Side-chain substitutions in a minibinder against a Bacteriovorax Hpt domain-containing protein

The target was an Hpt domain-containing protein from Bacteriovorax.

Target sequence: MEIMKDQQIVYLSRRQAEVAQLKESLAKDDFEFSQVVGHRLKGHGETFGFPQISALGVSLETAAKDRNMEKLKEIVKTLDDMVEENIRLINA

Starting binder sequence: NNPANAGATPAKEAKVDAGAEKLLKKMKKLLKKLKAAGPTSAAGLKVVRIAKTVIRNIKELPIMDYNERRDGLAILRSQRKRLIRKSKQ

The predicted pose of the binder on its target:
């Protein structure tokens, strides 16, 4: 039984806005926002049909706690690419 | 102002949270029933694993903001209904 595509598109659209906020927070050396977002991504990715988003959430939370800016930038780029790709696949 | 909370009111949040508590109780009962049946087939063992996953995801709902919590609850209710149908096959 599939998860409704419109629920997934709405979810992914919220992630696009969140990625923009993540990029802004990293430019300001704000690790706390990345930690909070990572915790939330861990919590909801799997339920909406995106277990890799949950995995990125775990990684983001860990990298934020470690104040690892290089890893945070990598994870945010990966999340951004994954969200864009999944939107294309659903709309295809 | 958090966009994931757009349209939230205390009454709407309470309704979603109460629905999540009821669903958790229903899923715990379902899991006990599935385990008591003692499945040994791959399909039966998969149904038990999925039930455990749904329970874990219900427990993650409080981490979510309102809109994700509402939408997630609807998805998890659907997953319970599918599990009930699969358990009868």

All structures and binding outcomes described here were predicted by computation, and none was measured.

The first candidate, D71H, likely lost to the starting design on binding. In the binder's third helix, D71 had formed a salt bridge with target R14 and rested against target F48. Histidine kept the F48 contact and hydrogen-bonded to target Q7, but gave up the salt bridge. The new bond apparently did not make up for losing hold of R14, and aspartate stayed.

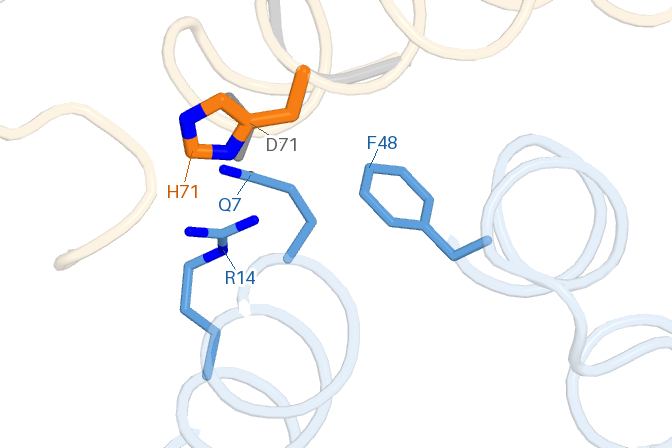
D71H with target Q7, R14 and F48, showing the old side chain in gray, the new one in orange and target residues in blue. The close-ups each come from a single predicted structure, whose polar contacts are dashed; only those that persist from model to model count as bonds in the text.

For E68W, the prediction was a large setback. Binder E68, also in the third helix, had paired with target R14 and R15 while lying against target Y11, H44 and F48. With tryptophan there, the binder could not be placed reliably. A bulky, uncharged ring was probably a poor replacement for an acid facing arginines.

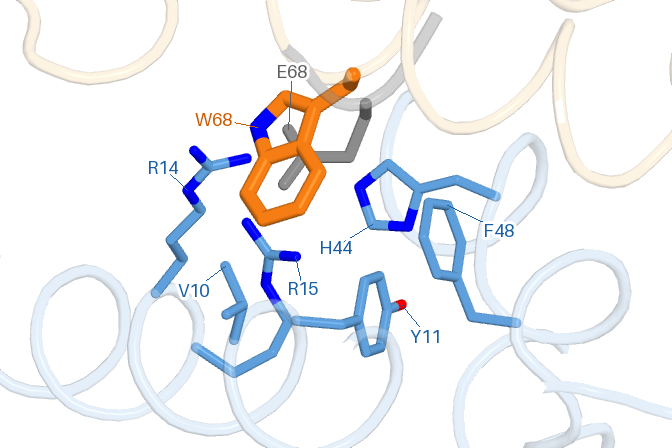
E68W shown with target V10, Y11, R14, R15, H44 and F48.

Following E68K, the binder was expected to hold the target far less tightly than the starting design did. The modelled complex was too uncertain to show what lysine touched. Reversing the charge would, however, replace attraction to target R14 and R15 with repulsion, a plausible cause of the loss.

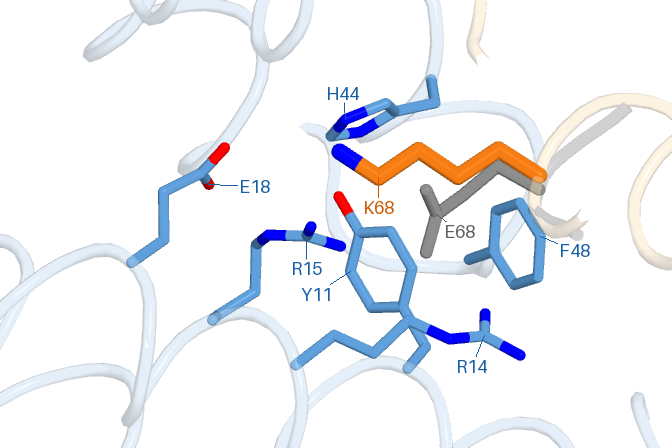
E68K laid onto the earlier design's pose, with target Y11, R14, R15, E18, H44 and F48.

The R82P candidate showed computed binding on par with the starting design. R82, late in the binder's third helix, had touched target M1. Proline made no lasting contact, while binder I75 picked up target M4. Proline often disrupts helices, so the tie suggested that this end of the helix was forgiving. The substitution was not kept.

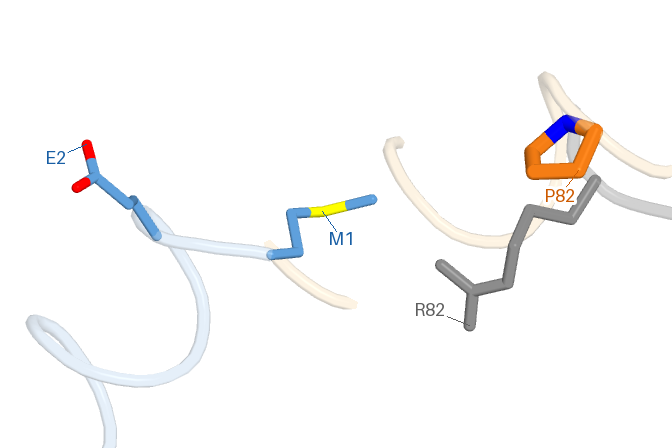
R82P shown with target M1 and E2.

Once E68Y was made, the predicted interaction with the target was severely undermined. No dependable binding arrangement emerged. Tyrosine might seem a natural neighbor for the rings of target Y11, H44 and F48, but its neutral hydroxyl presumably could not stand in for glutamate's salt bridges to target R14 and R15.

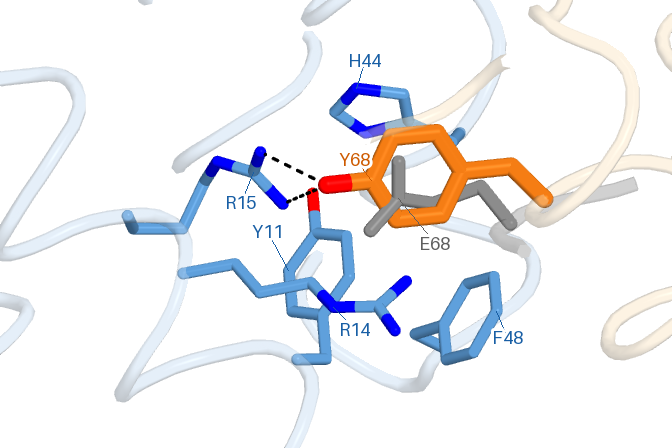
E68Y shown with target Y11, R14, R15, H44 and F48.

Against the starting design, still the best so far, R56N likely tied on binding. R56 in the binder's second helix had formed a salt bridge with target E46, whereas the shorter asparagine found no regular partner. That bridge seemed to contribute little, as can happen when water competes for the charged groups. Arginine was retained.

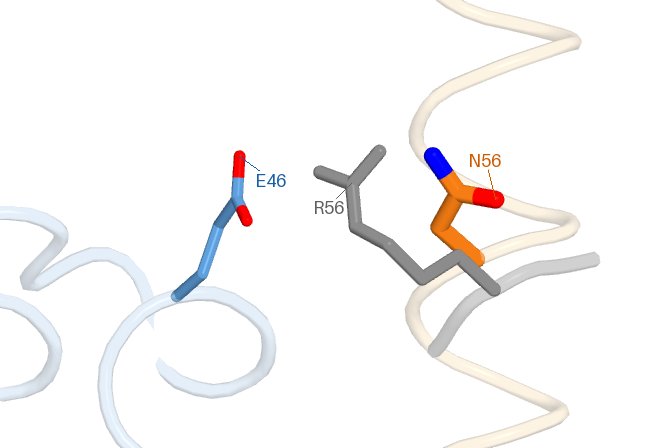
R56N shown with target E46.

D71Q amounted to a neutral change in predicted binding and was not carried forward. Glutamine replaced the salt bridge to target R14 with a hydrogen bond and stayed against target F48, while binder R70 no longer sat near the like charge of R14. Taken with the histidine result, this suggested that a polar link to R14 mattered more at position 71 than a full negative charge.

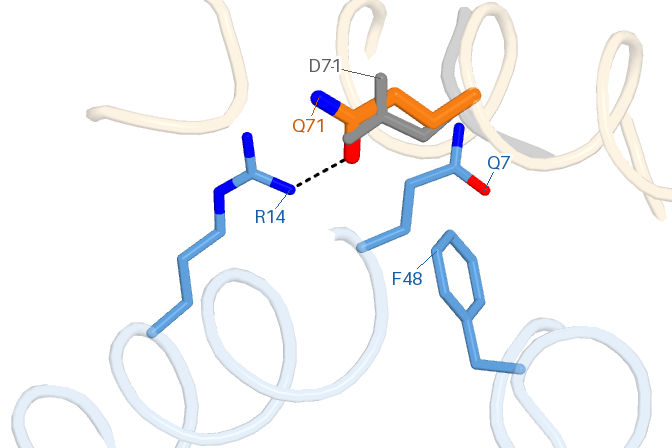
D71Q shown with target Q7, R14 and F48.

After L76Y, the binder was predicted to bind far less tightly than the starting design. L76 in its third helix had nestled against target T47, and the tyrosine candidate had no trustworthy placement on the target. The larger, more rigid side chain may not have fitted the space that leucine occupied.

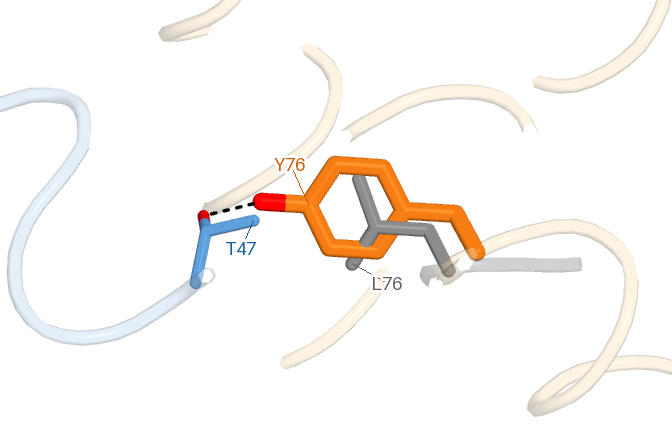
L76Y shown with target T47.

The D65L candidate showed much stronger predicted binding than the starting design. D65, in the loop between the binder's second and third helices, had formed a salt bridge with target R40. Leucine instead packed against that arginine, and binder N57 gained a contact with target E46. Arginine has a hydrocarbon stem as well as a charged tip, and leucine may have covered it without the cost of stripping water from an acid. This became the best design so far.

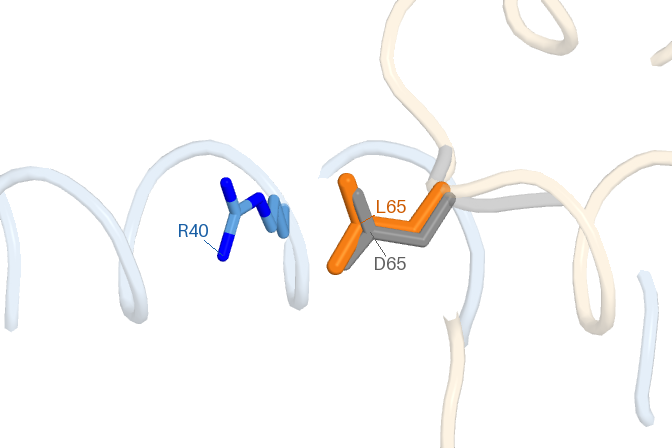
D65L shown with target R40.

With R82Q added, the modelled interaction was strengthened. In the D65L design, binder R82 had no persistent contact with the target. Glutamine lay against target M1 and E2 and hydrogen-bonded to the E2 backbone. Binder I50 and Q79 also reached M1, and the packing of binder E68 shifted from target R14 toward H44. The shorter, neutral amide probably helped the target's N-terminal segment settle against the binder. D65L/R82Q became the best design so far.

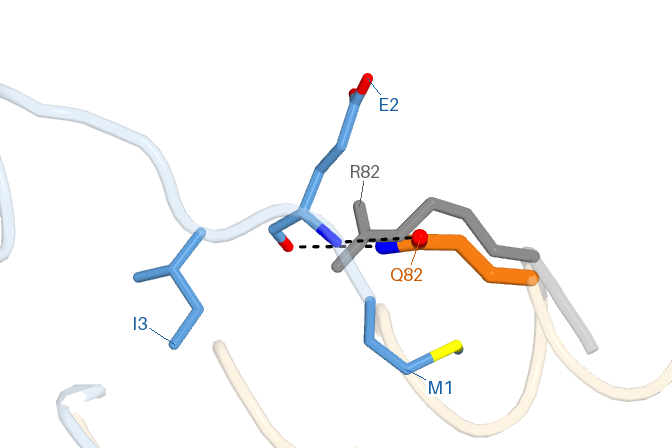
R82Q shown with target M1, E2 and I3.

Compared with D65L/R82Q, the I63E candidate likely tied on binding. At the end of the binder's second helix, I63 had leaned on target H39 and R40. Glutamate exchanged that packing for a hydrogen bond to H39. The trade appeared roughly even, and isoleucine stayed.

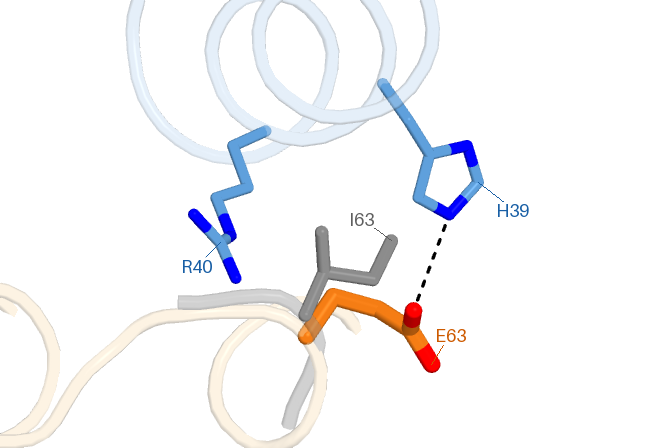
I63E shown with target H39 and R40.

The computed result for L76V was a major setback. Where binder L76 had met target T47, the valine candidate gave no clear picture of the complex. Valine is hydrophobic too, but it is shorter and less suited to a helix. Since both a larger and a smaller residue fared badly, the position seemed to depend on leucine's particular shape.

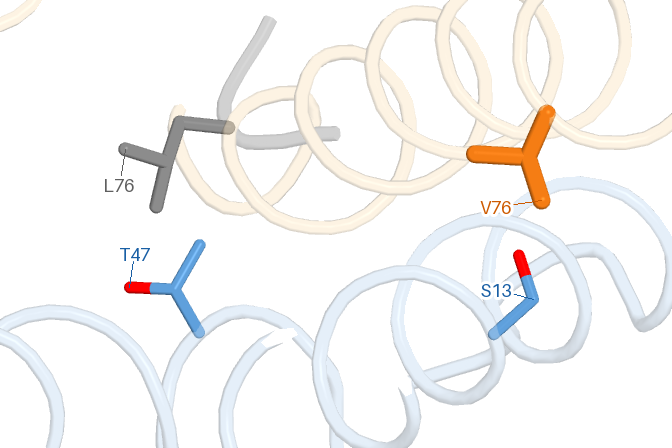
L76V laid onto the earlier design's pose, with target S13 and T47.

Following E68I, binding was expected to be far weaker than in the best design so far. Isoleucine's contacts could not be assigned because the binder's position was uncertain. Like tryptophan, lysine and tyrosine, it removed the negative charge facing target R14 and R15, the simplest explanation for such different side chains faring alike.

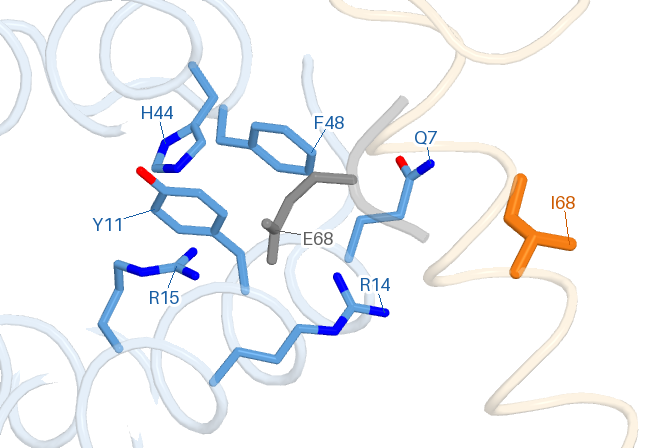
E68I laid onto the earlier design's pose, with target Q7, Y11, R14, R15, H44 and F48.

The I63K candidate was predicted to bind about as well as the best design so far and was set aside. Lysine kept the contact with target H39, touched target G43 in place of R40, and came near the like charge of target K42. Binder K86 also lost its contact with target M1. Position 63 thus appeared to accept hydrophobic, acidic and basic side chains.

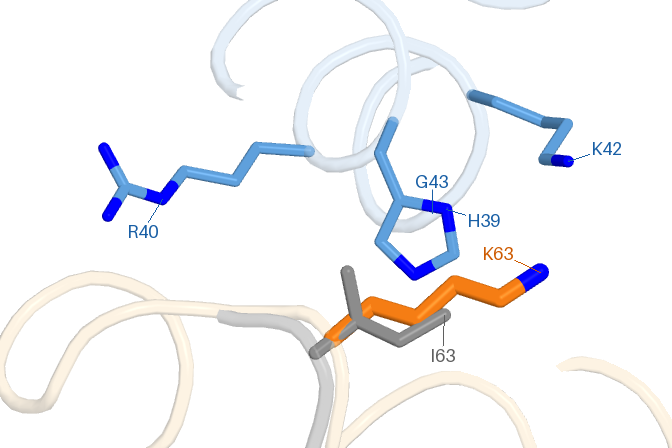
I63K shown with target H39, R40, K42 and G43.

Once E68D was made, the predicted interaction grew stronger than in D65L/R82Q. Aspartate preserved the salt bridges to target R14 and R15 and the contact with H44, although it no longer reached target Y11 or F48 and sat near the like charge of target E18. The binder's N-terminus also joined in: N1 made a backbone hydrogen bond to target Q21, N2 hydrogen-bonded to target E18, and P3 touched target A17. The gain may have come from a shorter, less flexible acid holding the arginines, from these added contacts, or from both. E68D was carried forward.

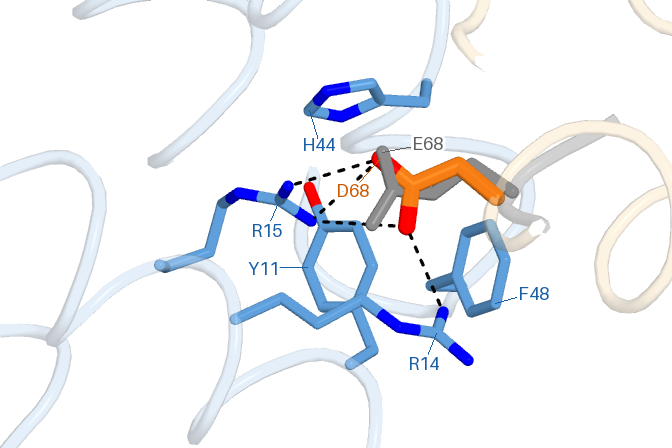
E68D shown with target Y11, R14, R15, H44 and F48.

Against the best design so far, now D65L/E68D/R82Q, M64F likely tied on binding. M64 in the binder's connecting loop had rested on target H44. Phenylalanine did the same and also reached target G43. There seemed to be room for a ring but no clear benefit from it, so methionine remained.

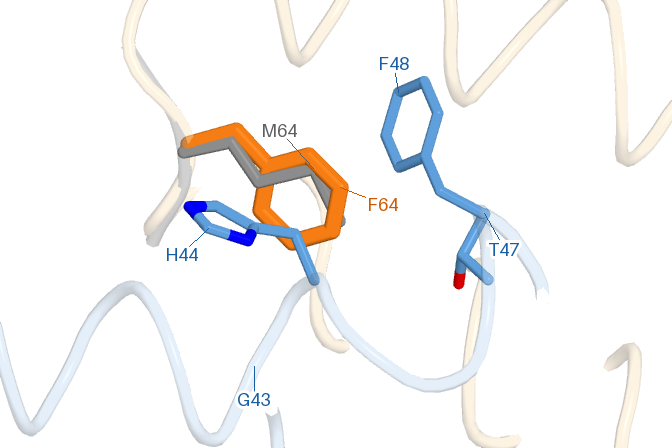
M64F shown with target G43, H44, T47 and F48.

N57R came out as a neutral change in computed binding and was not adopted. N57 in the binder's second helix had only grazed target E46 and T47. Arginine packed against both and formed a salt bridge with E46, while binder E60 lost contact with target G43. That loss may have offset the gain, or pairing with E46 may have been worth little, as R56N had suggested.

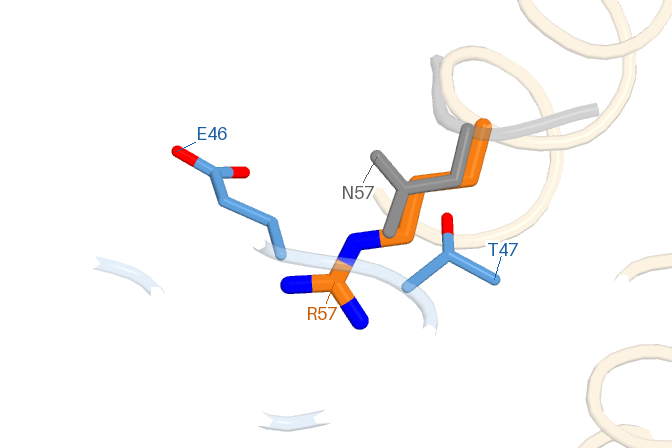
N57R shown with target E46 and T47.

The best design overall was D65L/E68D/R82Q. It was predicted to bind far better than the starting design, and its interface was modelled with confidence.

Final binder sequence: NNPANAGATPAKEAKVDAGAEKLLKKMKKLLKKLKAAGPTSAAGLKVVRIAKTVIRNIKELPIMLYNDRRDGLAILRSQRKQLIRKSKQ

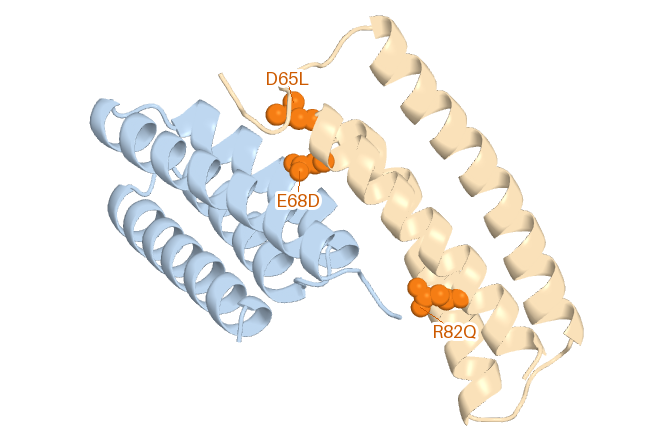
The whole final complex, with the target in pale blue, the binder in pale orange and the side chains that differ from the start as orange spheres.

For this target, the predictions favored an interface carried by the binder's third helix and the loop before it. Binder position 68 needed an acid facing target R14 and R15, with aspartate preferred to glutamate. Position 76 did best with leucine against target T47. Position 71 accepted aspartate or glutamine, both of which kept a polar link to target R14 while touching F48. Leucine at binder position 65, lying against target R40, gave the largest predicted gain, and glutamine at position 82 added a hold on the target's N-terminal backbone.

The predictions argued against aromatic, aliphatic or positive side chains at binder position 68, tyrosine or valine at 76, and histidine at 71. Binder positions 56, 57, 63 and 64 tolerated the substitutions tried without benefiting from them. Salt bridges were best judged site by site: those from position 68 appeared essential, those to target E46 made little difference, and at target R40 the predictions favored hydrophobic packing.